# Editing a nanobody against a Bacteroidota protein

The target was an N-terminal domain-containing protein from Bacteroidota.

Target sequence: MKKYDPERHRQRLSDLMAQSNKVAQLVKEGTFNTINEALIECIYKADGHNEFYSFNEWKKRGARVKKGSEAFCLWGQPIPRTVKRENGEEDEKDFFPMAYVFSNLQVVTEDTK

Starting nanobody, numbered sequentially rather than by an antibody scheme: QVQLVESGGGLVQAGGSLRLSCAASGYTSSIYQMGWYRQAPGKERELVAGINTFIDMTYYADSVKGRFTISRDNAKNTVYLQMNSLKPEDTAVYYCAAKSISRVGKLYWGQGTQVTVSS

Structure prediction before any mutation:
Amino acid sequence: MKKYDPERHRQRLSDLMAQSNKVAQLVKEGTFNTINEALIECIYKADGHNEFYSFNEWKKRGARVKKGSEAFCLWGQPIPRTVKRENGEEDEKDFFPMAYVFSNLQVVTEDTK
Amino acid sequence: QVQLVESGGGLVQAGGSLRLSCAASGYTSSIYQMGWYRQAPGKERELVAGINTFIDMTYYADSVKGRFTISRDNAKNTVYLQMNSLKPEDTAVYYCAAKSISRVGKLYWGQGTQVTVSS
């Protein structure tokens, strides 16, 4: 069981940002519709990892994530936030949290308990 | 379009070494993964090794870890497979493969090169 580690969390976010920057031009050009799509196709799909779903989505599909699996990071649904600028004015910006997905190699079907 | 040409296959005794090369030509700036697959008679084609060019990450099938090394020549769009400590079980046709943004989700394949390891 992995313990929460704030430094590991920051490192994962830093890696996600760096990987997103490497594929950003492909999204701007229209090759992919989203950064998440480009991350999956260009970086995460390798070595037999072909399908990626959240923990809950795997459960709906009749599968369970293996204990100790390391998730792949994507960008989550935007959350609107009110932020203050240095001049004191308020602005509304979307905040994009990390979302966690697991591959077909990190799951077992529930009929195998 | 991307074309792939393998070279370096041949006959070698068990315990020996070979180095395979795969040269890519055509629209090579669009390639984001390259790698090696192999197919023995009567078996499915299987991944041997690959490299992701976005993050310089390599990966290997369990059966070849520690014996095979994939590498890339940045200037020539060429990948290599150094195969050491070869076993008769490594006998197969070895295929170079690439993924390109020009045909997302589809692999480009070379013609294959035969590797035969005698006991």

All structures and binding outcomes described here were predicted by computation, and none was measured in an experiment.

1. The first edit was G105L in the binder's CDR3, where the glycine only grazed target E41. Predicted binding was greatly reduced, so the starting sequence remained the working design. The variant could not be placed on the target with confidence; a side chain here may have crowded the loop or changed its shape.

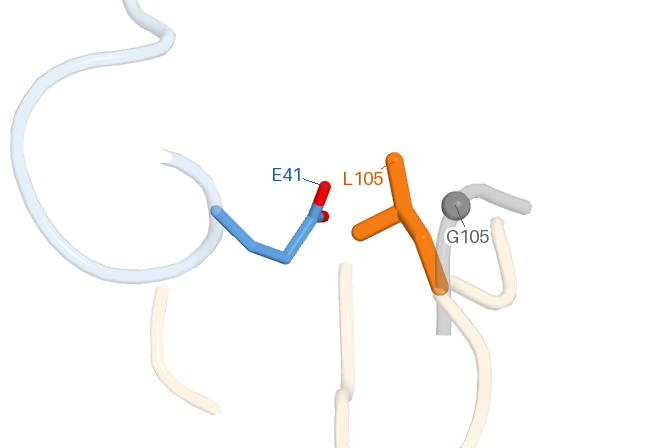
G105L beside target E41, overlaid on the earlier pose, with the old residue gray, the new one orange and the target blue. Each close-up shows one of several predicted models, with close polar atoms joined by dashes; the description keeps to bonds found in a majority of the models.

2. Y32F in CDR1 was paired with G105A. Binder Y32 had hydrogen-bonded to target E41 and rested against E41 and C42, while the glycine lay at the edge of E41. This design ranked far lower and had no reliable binding mode. Phenylalanine lacks the hydroxyl that can bond to a carboxylate, a plausible cost, though the alanine could also have been responsible.

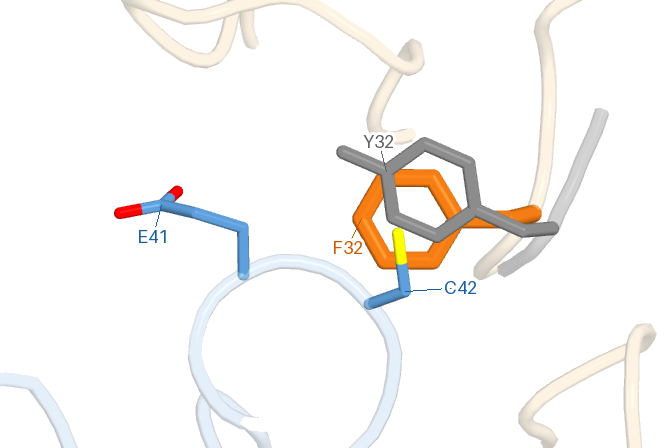
Y32F with target E41 and C42.

3. Y32Q replaced the same E41-binding tyrosine, together with F54L in CDR2. Binder F54 had covered target K22, V23, C42 and I43, and its backbone had hydrogen-bonded to K22. Predicted binding was sharply reduced. No convincing complex emerged, so the loss of the tyrosine ring was only one possible cause.

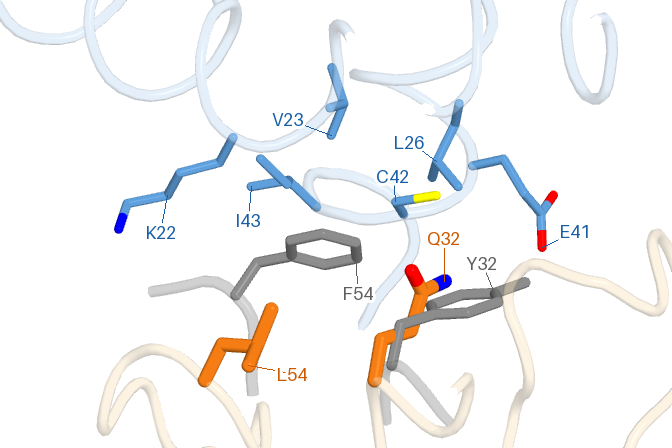
F54L and Y32Q overlaid on the earlier pose, with target K22, V23, L26 and E41 to I43.

4. Q33E in CDR1 came with I101F in CDR3. The glutamine had hydrogen-bonded to the backbone of target K45, and the isoleucine had leaned on target L26. The pair ranked much lower, with an uncertain placement. Glutamate cannot donate a hydrogen bond to a backbone carbonyl and phenylalanine needs more room, so either might have hurt.

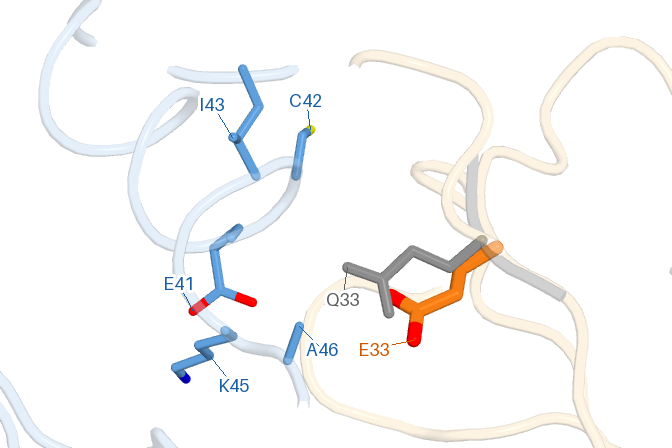
Q33E with target E41, C42, I43, K45 and A46.

5. I55K changed a CDR2 isoleucine that lay against target K22 and I43. This edit alone greatly reduced predicted binding and left no dependable pose. Lysine probably gave up a hydrophobic contact while bringing a positive charge close to the target's own lysine.

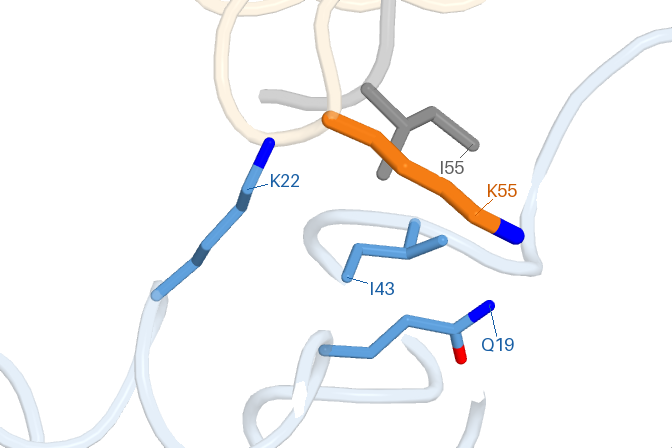
I55K with target Q19, K22 and I43.

6. Y32N and F54P removed the tyrosine on target E41 and C42 and the phenylalanine spanning target K22, V23, C42 and I43. The design ranked lower and was dropped like those before it. Its binding mode was unresolved. Asparagine may have been too short to replace tyrosine, or proline may have constrained CDR2.

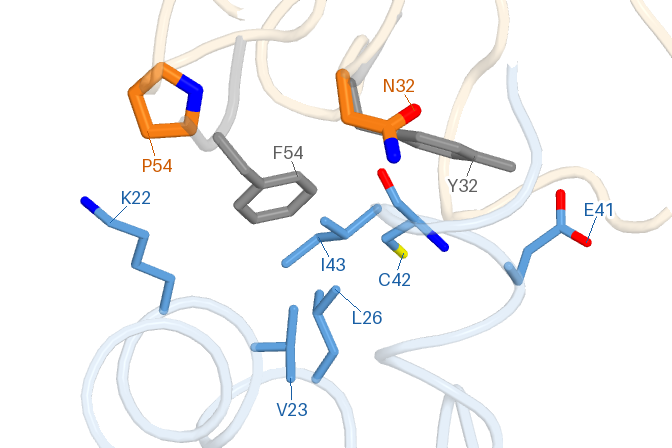
F54P and Y32N overlaid on the earlier pose, with target K22, V23, L26 and E41 to I43.

7. F54L returned, now with M57R, also in CDR2. The phenylalanine had covered the patch around target V23 and C42, whereas the methionine had made no consistent contact. Predicted binding improved, and this became the working design. Binder L54 only brushed target K22, V23 and C42, and R57 just reached target Q19 and I43. Such light contacts did not explain the gain, and neither edit could be credited alone.

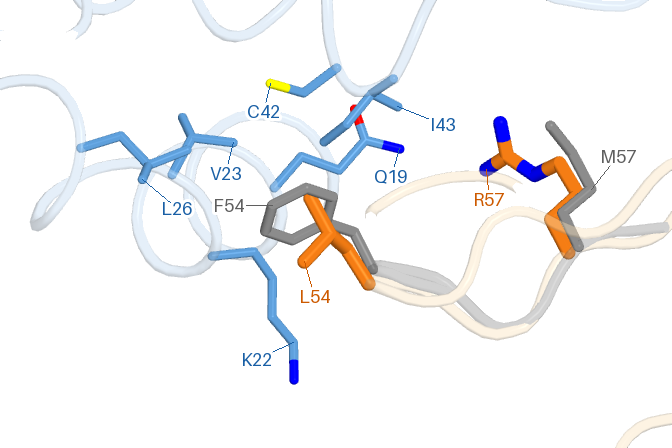
F54L and M57R with target Q19, K22, V23, L26, C42 and I43.

8. I101M lengthened the CDR3 side chain that rested on target L26. It ranked lower than the working design. Methionine reached target F32 and C42 as well as L26, but binder Q33 lost a hydrogen bond to the backbone of target C42. The longer chain may have gained its contacts by disturbing a neighbouring interaction.

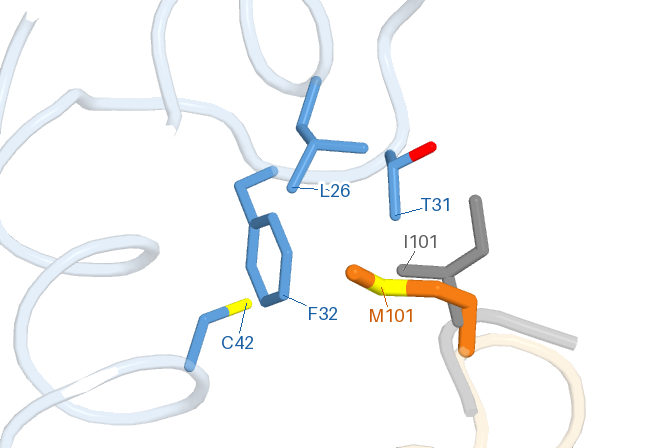
I101M with target L26, T31, F32 and C42.

9. N52I in CDR2 was combined with S100A in CDR3. The asparagine had hydrogen-bonded to the backbone of target C42, and the serine had no lasting target contact. The design ranked higher, and both edits were carried forward. Binder I52 settled against target I43 and A46, while A100 stayed out of steady contact. Binder I101 gained target F32, and V104 lost target F32 and E41. Matching a nonpolar side chain to a nonpolar patch was a plausible benefit, although this pair could not establish it.

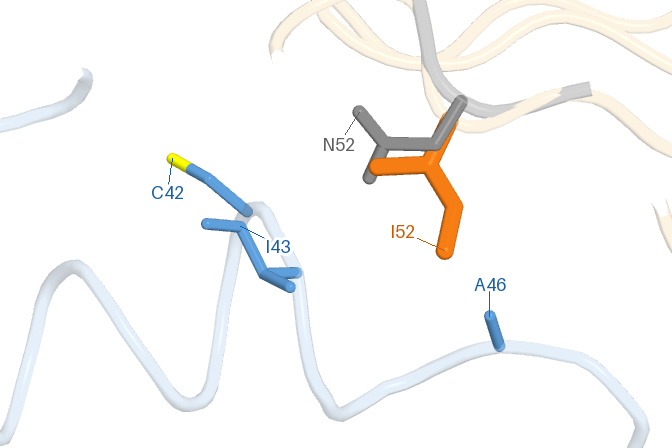
N52I with target C42, I43 and A46.

10. I52N put asparagine back in place of the isoleucine on target I43 and A46, leaving binder A100 as it was. Predicted binding was reduced, so I52 stayed. The bond to the backbone of target C42 returned, binder V104 and the G105 backbone engaged target E41, and binder I101 lost target F32. With position 52 isolated, hydrophobic packing there appeared to be worth more than the added hydrogen bonds.

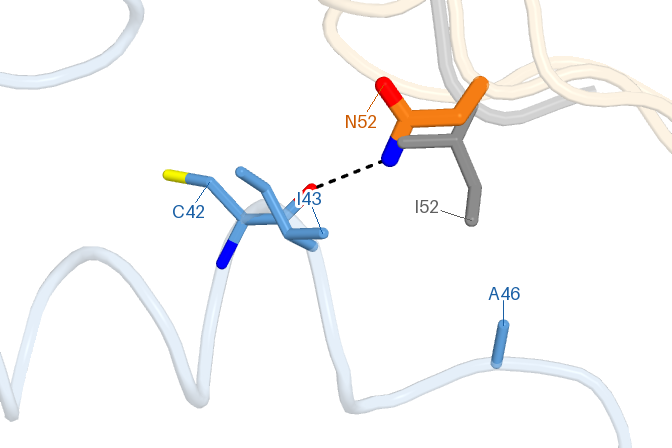
I52N with target C42, I43 and A46.

11. I55L and Y59T both altered CDR2, where the isoleucine had contacted target I43 and the tyrosine had lain across target A46 and D47. A large reduction in predicted binding followed, with no trustworthy pose. Different branching at 55, the missing ring at 59, or both could have spoiled the fit.

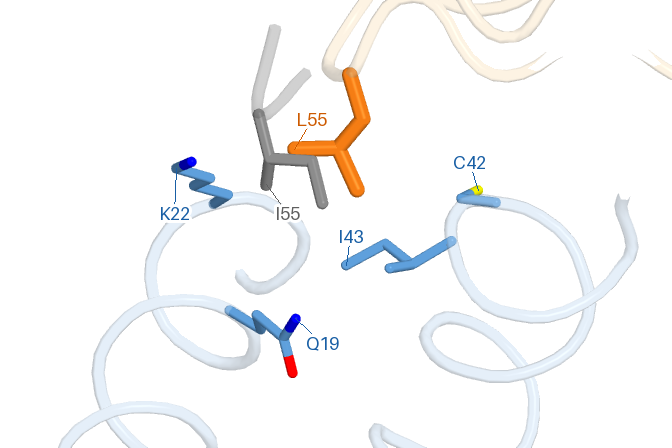
I55L with target Q19, K22, C42 and I43.

12. I101T replaced the isoleucine that by now sat against target T31 and F32. Predicted binding improved, and the edit joined the working design. Threonine contacted target L26 and T31, and binder V104 recovered its packing against target F32 and E41. A smaller, partly polar residue seemed to suit this spot while leaving room for the valine.

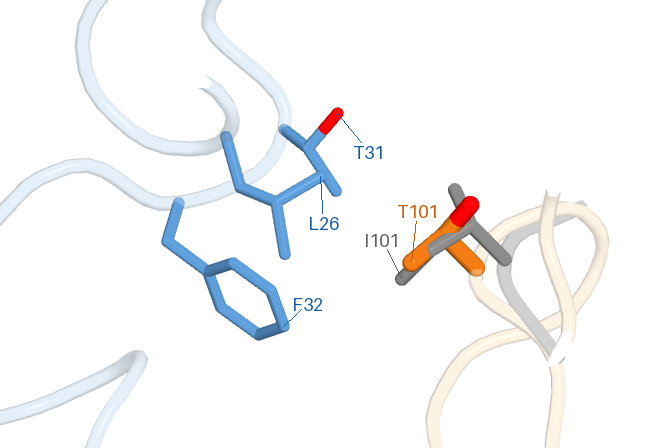
I101T with target L26, T31 and F32.

13. Y32L and G105F changed the tyrosine bonded to target E41 and the glycine that skimmed it. The result ranked far lower. Leucine kept only target C42. Binder F105 lay on target F32 and E41, which V104 no longer reached, and binder T101 lost target L26. Both the missing hydrogen bond and displacement by the new ring were likely costs, but they could not be separated.

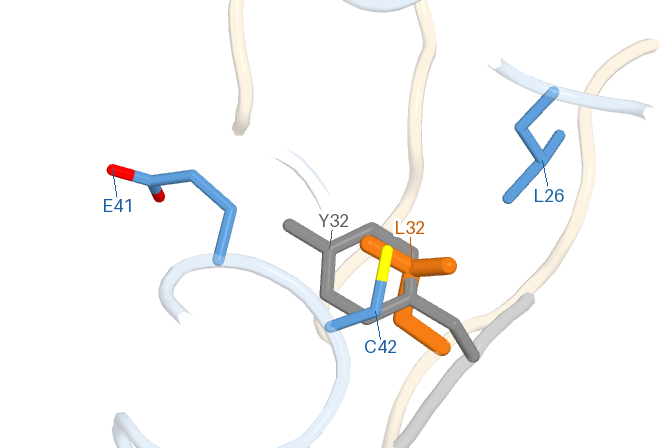
Y32L with target L26, E41 and C42.

14. Y59G removed the side chain covering target A46 and D47. Predicted binding was reduced. Glycine retained only a faint contact with D47, suggesting that the ring had supplied useful packing against this target loop.

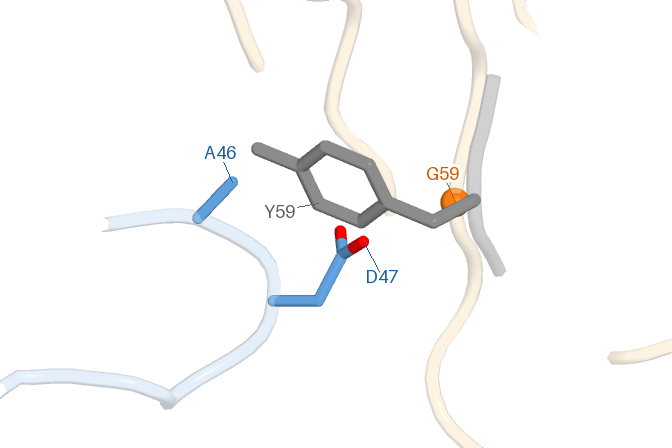
Y59G with target A46 and D47.

15. Y59F took the hydroxyl off that same ring, and V104I enlarged the CDR3 valine on target F32 and E41. Predicted binding was essentially unchanged, and neither edit was kept. Both new residues held their predecessors' partners, although binder T101 lost target L26. Unless the edits offset each other, the ring at 59 mattered more than its hydroxyl.

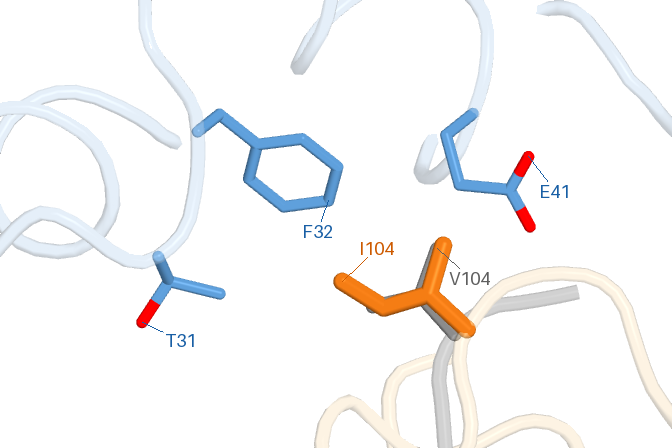
V104I with target T31, F32 and E41.

16. R57L and Y59K replaced the arginine lightly touching target Q19 and the tyrosine over target A46 and D47. This design ranked much lower. Leucine found no stable partner, lysine contacted only D47, and binder K99 lost its hydrogen bond to the backbone of target K45. A positive charge beside the aspartate apparently did not make up for the combined losses.

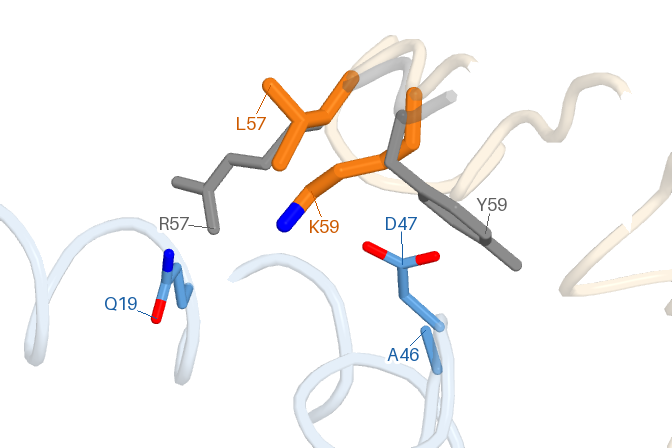
Y59K and R57L with target Q19, A46 and D47.

17. I52V shortened the side chain resting on target I43 and A46. It ranked about level with the working design, which kept isoleucine. Valine held I43 but not A46, while binder R57 gained a hydrogen bond to the backbone of target I43, perhaps balancing the lost packing.

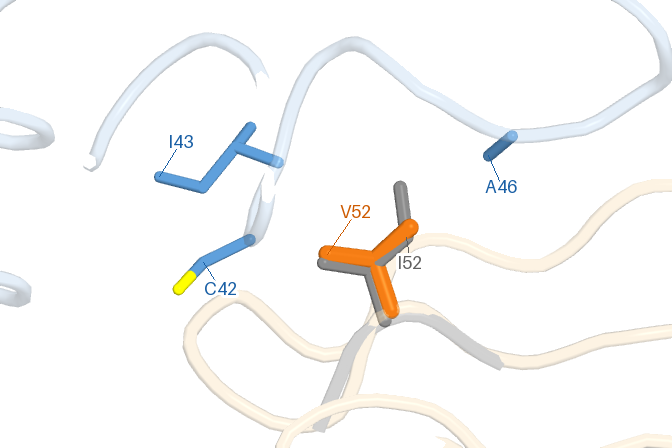
I52V with target C42, I43 and A46.

18. K99S and V104T were made together in CDR3. The lysine had hydrogen-bonded to the backbone of target K45, and the valine had packed against target F32 and E41. Predicted binding was greatly reduced. The nanobody adopted a different pose, with S99 bonded to target D94 and T104 against target H9. One or both of the old residues had probably helped to hold it at the original site.

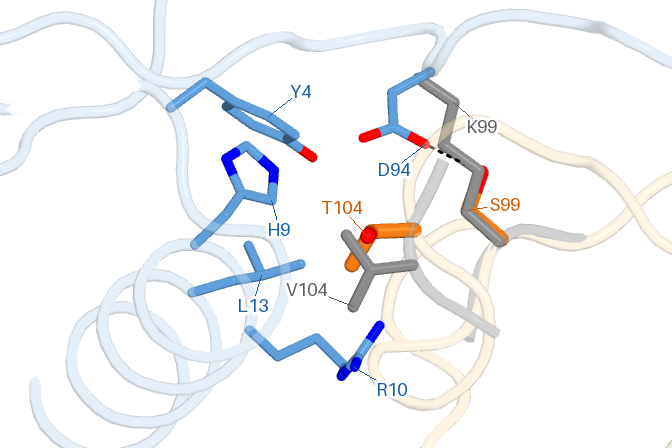
V104T and K99S with target Y4, H9, R10, L13 and D94, the old binder overlaid on the new pose.

19. I52N was paired with T101V. The isoleucine had touched target I43 and A46, and the threonine target L26 and T31. The design ranked far lower. Asparagine again bonded to the backbone of target C42, and valine kept threonine's partners. I52N had already reduced predicted binding by itself; losing the hydroxyl at 101 may have added to that, though the contacts did not show how.

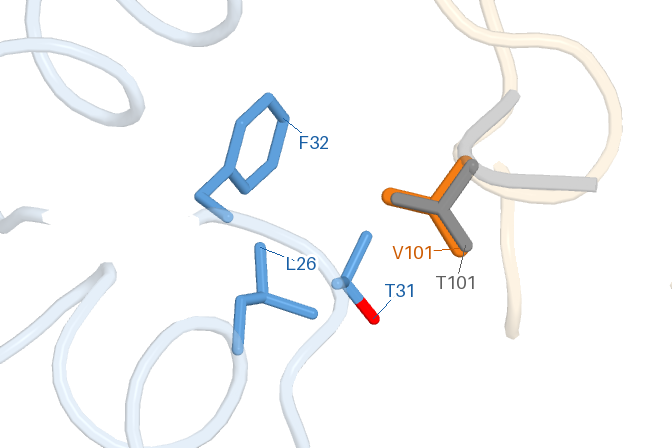
T101V with target L26, T31 and F32.

The best overall was design 12, carrying N52I, F54L, M57R, S100A and I101T. It ranked far higher than the start, and its interface was predicted with confidence.

Final sequence: QVQLVESGGGLVQAGGSLRLSCAASGYTSSIYQMGWYRQAPGKERELVAGIITLIDRTYYADSVKGRFTISRDNAKNTVYLQMNSLKPEDTAVYYCAAKATSRVGKLYWGQGTQVTVSS

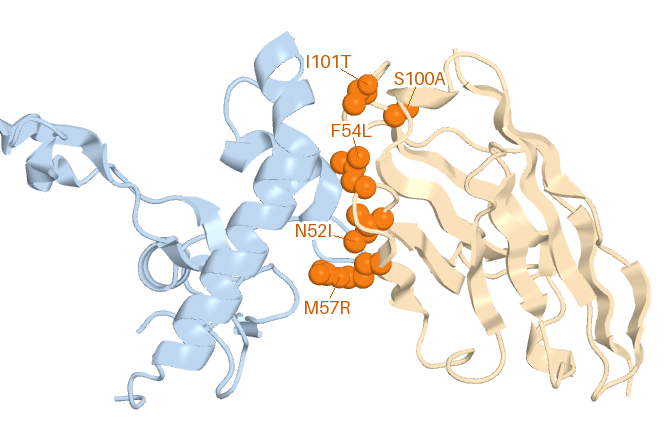
The final complex, with the target pale blue, the binder pale orange and the side chains that differ from the start as orange spheres.

The predictions favored a binder that combined hydrogen bonds with compact hydrophobic packing along target E41 to D47. Tyrosine at binder position 32 bonded to target E41 and covered C42, glutamine at 33 bonded to the target backbone at C42 and K45, and lysine at 99 also bonded to the K45 backbone. Every design that changed these residues ranked lower, although each carried a second edit.

For packing, the predictions favored isoleucine or valine at binder position 52 and isoleucine at 55 against target I43, with an aromatic ring at 59 over target A46 and D47. In CDR3 they favored threonine at 101 beside target L26 and T31, and valine or probably isoleucine at 104 on target F32 and E41. Binder L54 and R57 were favored as a pair, for unclear reasons. The choices to avoid were asparagine at 52, lysine at 55, loss of the ring at 59, a longer side chain at 101 and added bulk in place of G105.